Researcher: A phenylalanine sits in the long loop before the last strand of our target, small ribosomal subunit protein uS19 from Opitutus terrae. How does the minibinder meet it?

Target: MSRSIKKGFFVDYHLLEKIEKANKAGAKKPIQTWSRRSTITPDFVGHTFSVHNGKAFIAVYVTENMVGHKLGEFALTRIFKAHGGMTRKEI

Starting binder: GYLLNIVAVVYALDDPKGRKRSELAFSVEVDSEEAQLRAMRRFVRGFRREMRPFIRRMKRKGKQPVLNVQVNAPPEFRQELVERLHAALQAQMQ

Predicted structure:
């Protein structure tokens, strides 16, 4: 049985346009997107994205170590209900 | 007021998918700028307390710890909160 190598890099075109515009303007305003499947490129680094997780927009600050991952990996769908509580989870 | 949700994730630079990681999550209702600041300070203290054993263990194994911060907040606060938290938490990684 053979395994397919997953398709690589995908970036939504309108997201690319937003990033190019922001970089040219030197503006670091939050970039709103629904494109969870877009791969993070070096051009994303240093931007804050408001990424939709199906329920709400989650602010994600993109750093160099995130390049190559999908944007949606960093916008969790879980909502924490425990007020004033801190929960740690080790995987 | 609003519900502030903060998640910090620490993983190794050579594990970019974060297959082994520690996550710290916090949720609190915020009704003032003072409450927002208190929530941020509380999260930073909790991060230092809860995450440093994992970070130190990672460093002892020769791994480079890396940080991801996520914030759920109203649009007008998101960028400042996530950037300030990232900077403050990154300082705790030393």
């Amino acid at each position: 049985m053979s395994r397919s190598i997953k398709k690589g890099f995908f970036v939504d075109y309108h997201l690319l346009e937003k990033i190019e515009k922001a970089n040219k303007a030197g503006a670091k305003k939050p970039i709103q997107t629904w494109s969870r499947r877009s791969t993070i490129t070096p051009d994303f680094v240093g931007h804050t994205f408001s990424v939709h997780n199906g329920k709400a927009f989650i602010a994600v600050y993109v750093t160099e170590n995130m390049v190559g991952h999908k944007l949606g990996e960093f916008a969790l769908t879980r909502i924490f209900k425990a007020h004033g509580g801190m929960t740690r989870k080790e995987i | 007021g609003y519900l502030l949700n903060i998640v910090a994730v620490v993983y190794a630079l050579d594990d970019p998918k974060g297959r082994k990681r520690s996550e710290l999550a916090f949720s609190v209702e915020v009704d003032s700028e003072e409450a927002q600041l208190r929530a941020m300070r509380r999260f930073v203290r909790g991060f230092r307390r809860e995450m440093r054993p994992f970070i130190r263990r990672m460093k002892r194994k020769g791994k480079q710890p890396v940080l991801n911060v996520q914030v759920n907040a109203p649009p007008e606060f998101r960028q400042e909160l996530v950037e300030r938290l990232h900077a403050a938490l990154q300082a705790q990684m030393q």

Modeller: The binder's first two strands cover that residue, Phe80. Its second strand pairs with the target's last, its third pairs at target Ala59, and its helices reach target Met86 and Tyr61. All structures and outcomes here are computed, not measured.

Researcher: What comes of changing binder glutamate 50 to aspartate and asparagine 68 to alanine?

Modeller: The calculation favors this variant, making it the working design. Binder position 50 still grazes target Arg88, and position 68 still rests against target Phe74, so their contacts hardly explain the gain.

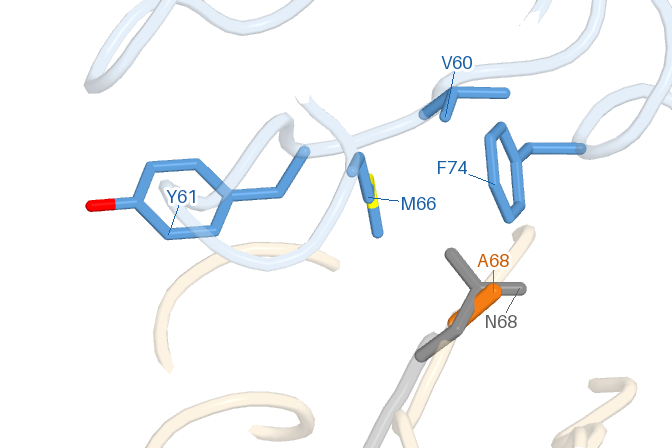
Asparagine 68 to alanine near target Met66 and Phe74, with the old side chain gray, the new orange and target residues blue. Each close-up shows one of several predicted models, with close polar atoms joined by dashes; some don't hold up in repeat predictions, and the text doesn't count them.

Researcher: And serine 22 to lysine, serine 27 to threonine, glycine 46 to glutamate and arginine 84 to leucine?

Modeller: Strongly favored, and all four carry forward. Binder position 22 trades a hydrogen bond with target Arg88 for a salt bridge to Glu90. On the first helix, Glu46 meets target Met86 and bridges to Arg88. The pose shifts, position 27 bonds to the target backbone at Gly85 instead of Phe80, and position 84 stays clear. Complementary charges may help, but no substitution is isolated.

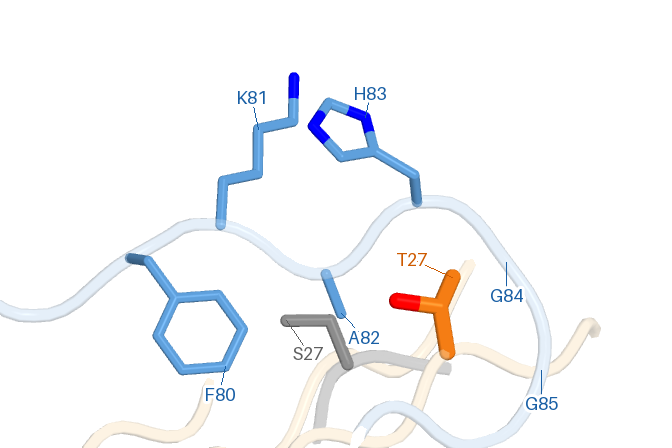
Serine 27 to threonine beside target Phe80 through Gly85.

Researcher: Glycine 18 to aspartate with lysine 22 to asparagine?

Modeller: The pair is disfavored, so the working design stands. Loop position 18 has no steady contact either way. Asn22 loses the bridge to target Glu90 and binder Arg21 releases target Ile91, suggesting a loosened strand end.

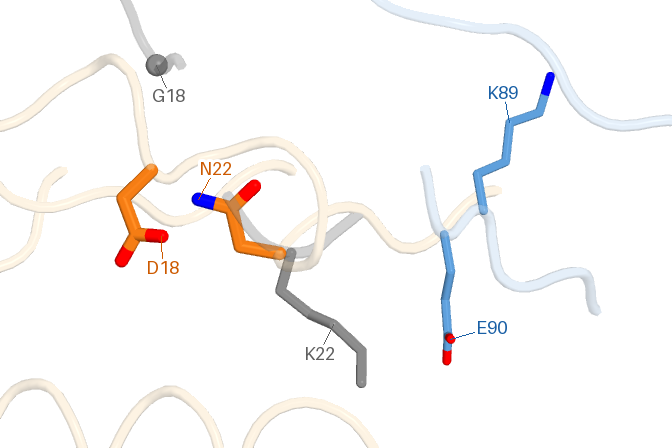
Lysine 22 to asparagine and glycine 18 to aspartate, with target Lys89 and Glu90.

Researcher: What about tyrosine 11 to proline, lysine 22 to alanine, threonine 27 to serine and leucine 67 to valine?

Modeller: That set is heavily disfavored and dropped. No reliable pose emerges. Binder Tyr11 lay against target Leu76, and proline, lacking a backbone amide hydrogen, may disrupt its strand, though the other substitutions could contribute.

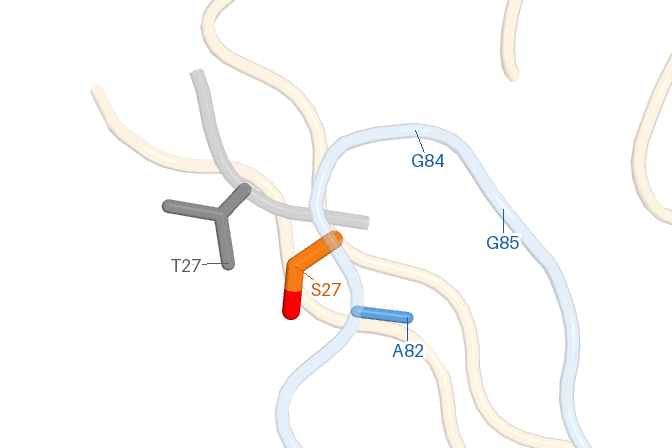
Threonine 27 to serine near target Ala82, Gly84 and Gly85.

Researcher: Valine 7 to aspartate, arginine 19 to leucine, arginine 21 to glutamine and phenylalanine 54 to tyrosine?

Modeller: The calculation disfavors them, and none stays. In a shifted pose, binder position 7 moves from target Ile79 to Phe80, and position 21 from target Arg78 and Ile91 to Ile79. Tyr54 leaves target Glu90, while Leu19 has no steady partner. Placing a charge against hydrophobic residues may be one cost.

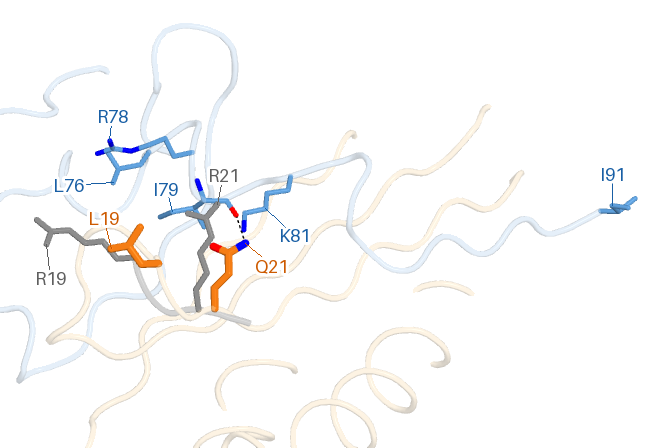
Arginine 21 to glutamine and arginine 19 to leucine, with target Arg78, Ile79 and Ile91.

Researcher: Arginine 21 to alanine, leucine 24 to valine, phenylalanine 54 to histidine and glutamine 64 to leucine?

Modeller: Neither favored nor disfavored, so the working design stays. The first three lose their holds on target Ile91, Met86 and Glu90 respectively, while Leu64 touches target Asn65 without the former hydrogen bond. The binder shifts, and new first-strand packing against target Phe80 may compensate.

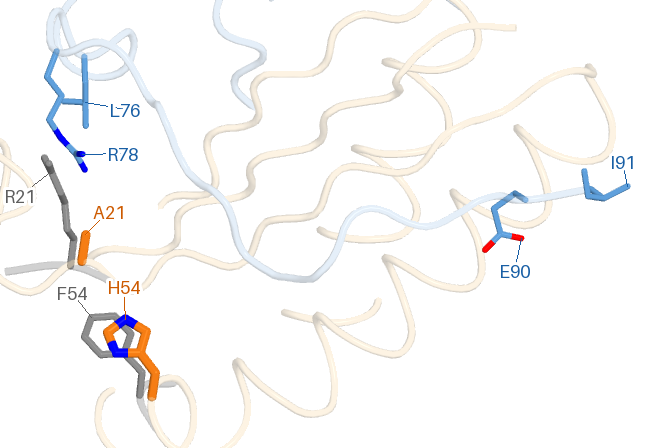
Arginine 21 to alanine and phenylalanine 54 to histidine, with target Arg78, Glu90 and Ile91.

Researcher: How does alanine 68 to phenylalanine fare?

Modeller: It is sharply disfavored and set aside. The third-strand alanine brushes target Ile58, Ala59, Phe74 and Leu76, whereas with phenylalanine the binder cannot be placed confidently. There is probably no room for a ring.

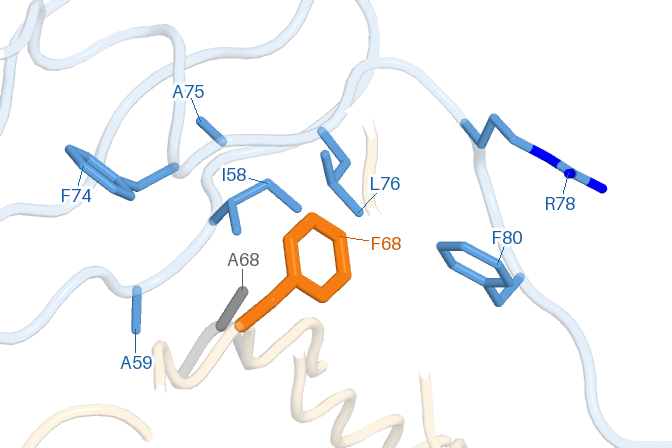
Alanine 68 to phenylalanine among target Ile58, Ala59, Phe74 and Leu76.

Researcher: Arginine 19 to phenylalanine?

Modeller: The calculation is indifferent, and arginine remains. It only skims target Ile91 from a loop, and phenylalanine finds no lasting partner.

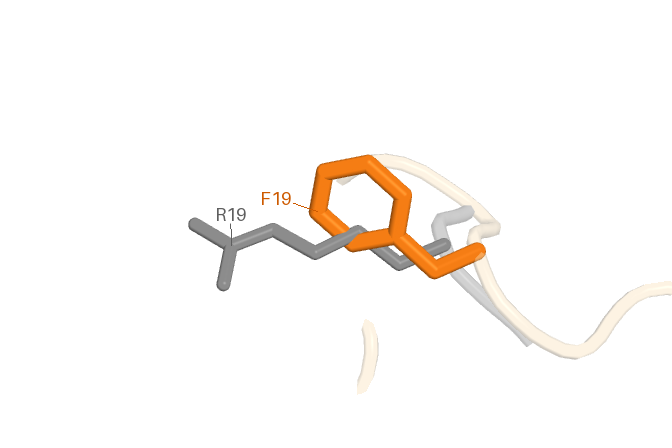
Arginine 19 to phenylalanine, with no target residue close enough to draw.

Researcher: Glutamate 23 to glutamine together with valine 69 to tyrosine?

Modeller: Disfavored, and neither is kept. Both preserve their backbone bonds, to target Lys89 and Ala59 respectively. Gln23 adds a bond to target Phe80's backbone, and Tyr69 reaches target Thr48. However, the binder's second helix loses contacts with target Pro30 and Ser50, perhaps displaced by the tyrosine.

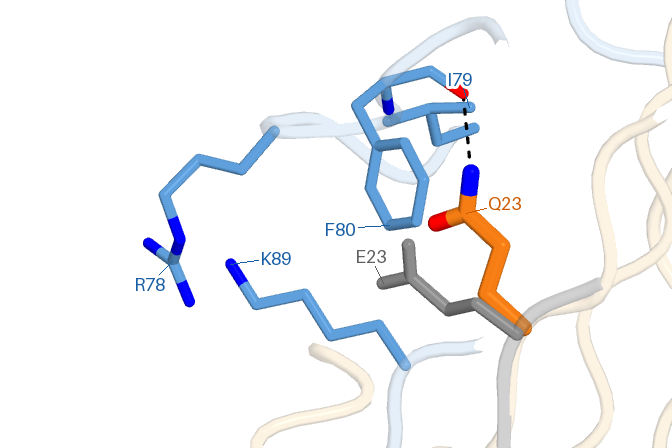
Glutamate 23 to glutamine near target Phe80 and Lys89.

Researcher: And glutamate 23 to aspartate alone?

Modeller: This is disfavored too, so glutamate stays. The pose shifts, and Asp23 gives up both the packing against target Phe80 and the pairing with Lys89. The charge is unchanged, so shorter reach or aspartate's poorer fit in strands may be responsible.

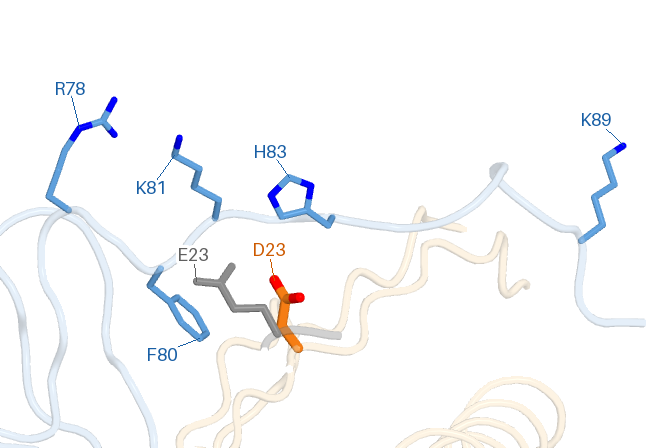
Glutamate 23 to aspartate with target Phe80, Lys81, His83 and Lys89.

Researcher: Histidine 86 to tryptophan?

Modeller: It comes out about level and is not adopted. The larger ring on the second helix extends from target Tyr61 to Thr63, but binder Glu23 and Ala25 stop packing against target Phe80, possibly cancelling any benefit.

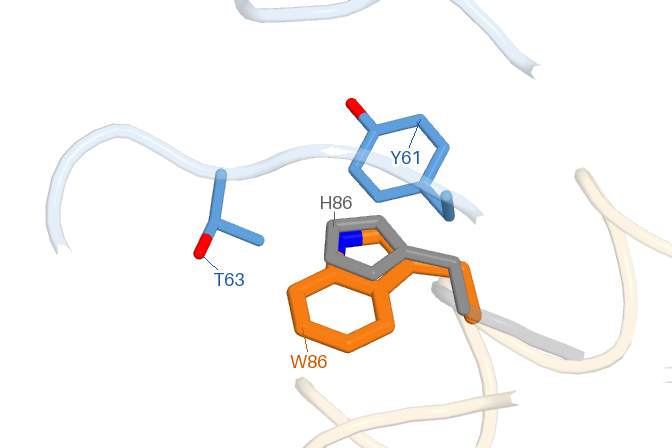
Histidine 86 to tryptophan beside target Tyr61 and Thr63.

Researcher: Arginine 21 to leucine with valine 69 to tyrosine?

Modeller: The calculation strongly disfavors this variant, and it is discarded. The original residues pair with the target backbone at Ile91 and Ala59, but now there is no dependable pose. Tyr69 appears in two disfavored variants, making it suspect, though neither isolates it.

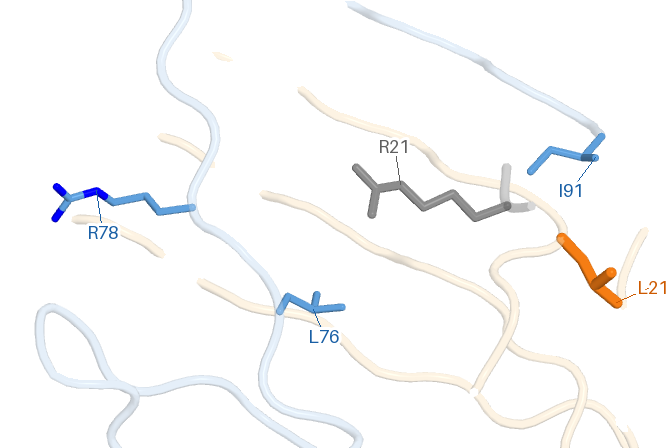
Arginine 21 to leucine with target Leu76, Arg78 and Ile91.

Researcher: Lysine 22 to alanine, phenylalanine 26 to methionine, leucine 67 to valine and arginine 78 to alanine?

Modeller: No preference emerges, so nothing carries forward. Met26 keeps the contact with target Met86, and position 67 remains marginal. Ala78 loses hydrogen bonds to target Gln32 and Ser50, and Ala22 loses the bridge to target Glu90, so those interactions appear dispensable in this combination.

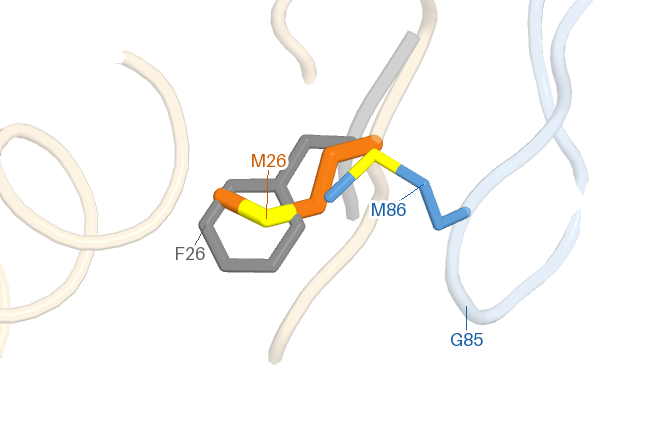
Phenylalanine 26 to methionine beside target Gly85 and Met86.

Researcher: Aspartate 50 to tryptophan?

Modeller: The calculation rates them alike, and aspartate is retained. Tryptophan spreads across target Arg88, Lys89 and Glu90, but salt bridges to Arg88 and Glu90 disappear. Packing seems to replace charge pairing evenly.

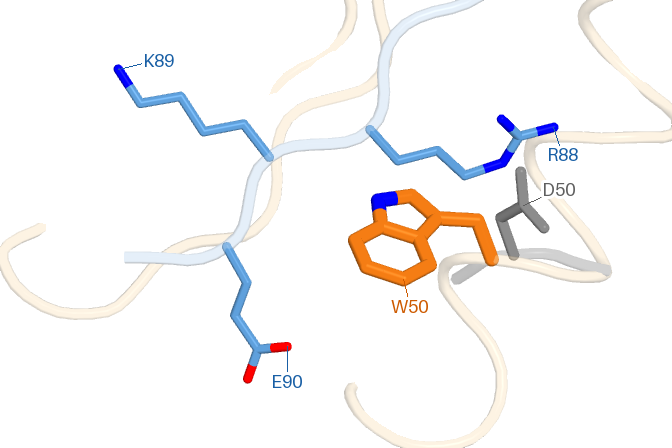
Aspartate 50 to tryptophan with target Arg88, Lys89 and Glu90.

Researcher: Arginine 78 to methionine?

Modeller: This substitution is favored and joins the working design. On the binder's second helix, it exchanges hydrogen bonds to target Gln32 and Ser50 for packing against Pro30, keeping Ala59. Binder Gln79 also settles against target Lys28 and Lys29. A flexible nonpolar chain plausibly suits this patch, which alanine scarcely reaches.

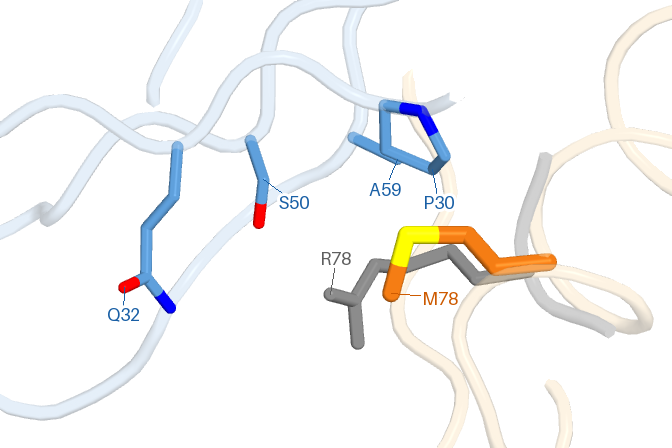
Arginine 78 to methionine among target Pro30, Gln32, Ser50 and Ala59.

Researcher: Which design is best overall?

Modeller: That one, strongly favored over the start and with a confidently predicted interface. It carries Lys22, Thr27, Glu46, Asp50, Ala68, Met78 and Leu84.

Final binder: GYLLNIVAVVYALDDPKGRKRKELAFTVEVDSEEAQLRAMRRFVREFRRDMRPFIRRMKRKGKQPVLAVQVNAPPEFMQELVELLHAALQAQMQ

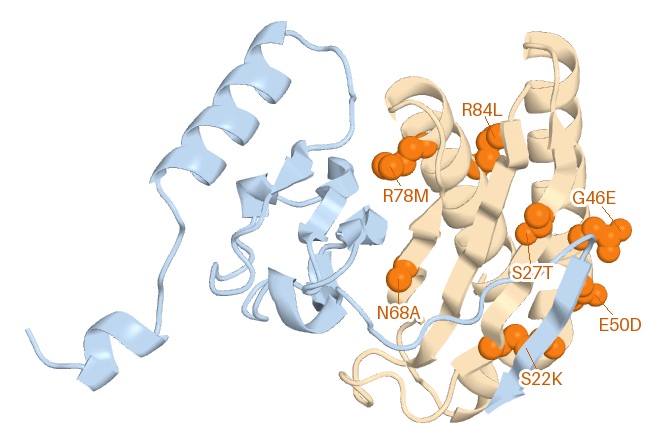
The final complex, with the target pale blue, the binder pale orange and substituted side chains as orange spheres.

Researcher: So what does this target want from a binder?

Modeller: The predictions favor backbone pairing, from binder positions 21, 23, 25 and 27 to the target's tail, and from 69 to target Ala59. Glutamate suits position 23, beside target Phe80, better than aspartate. Hydrophobic side chains at binder 7, 9 and 11 cover target Leu76 and Ile79, while those at 24, 26 and 43 surround target Met86.

Acidic residues at binder 46 and 50 face target Arg88, and basic ones at 22 and 57 face target Glu90, though not every bridge seems essential. Methionine is preferred to arginine at binder 78, and position 68 is best kept small. Larger rings at binder 50 or 86 bring no predicted gain. Avoid phenylalanine at 68 and, more tentatively because they appear only in combinations, proline at 11, aspartate at 7 and tyrosine at 69.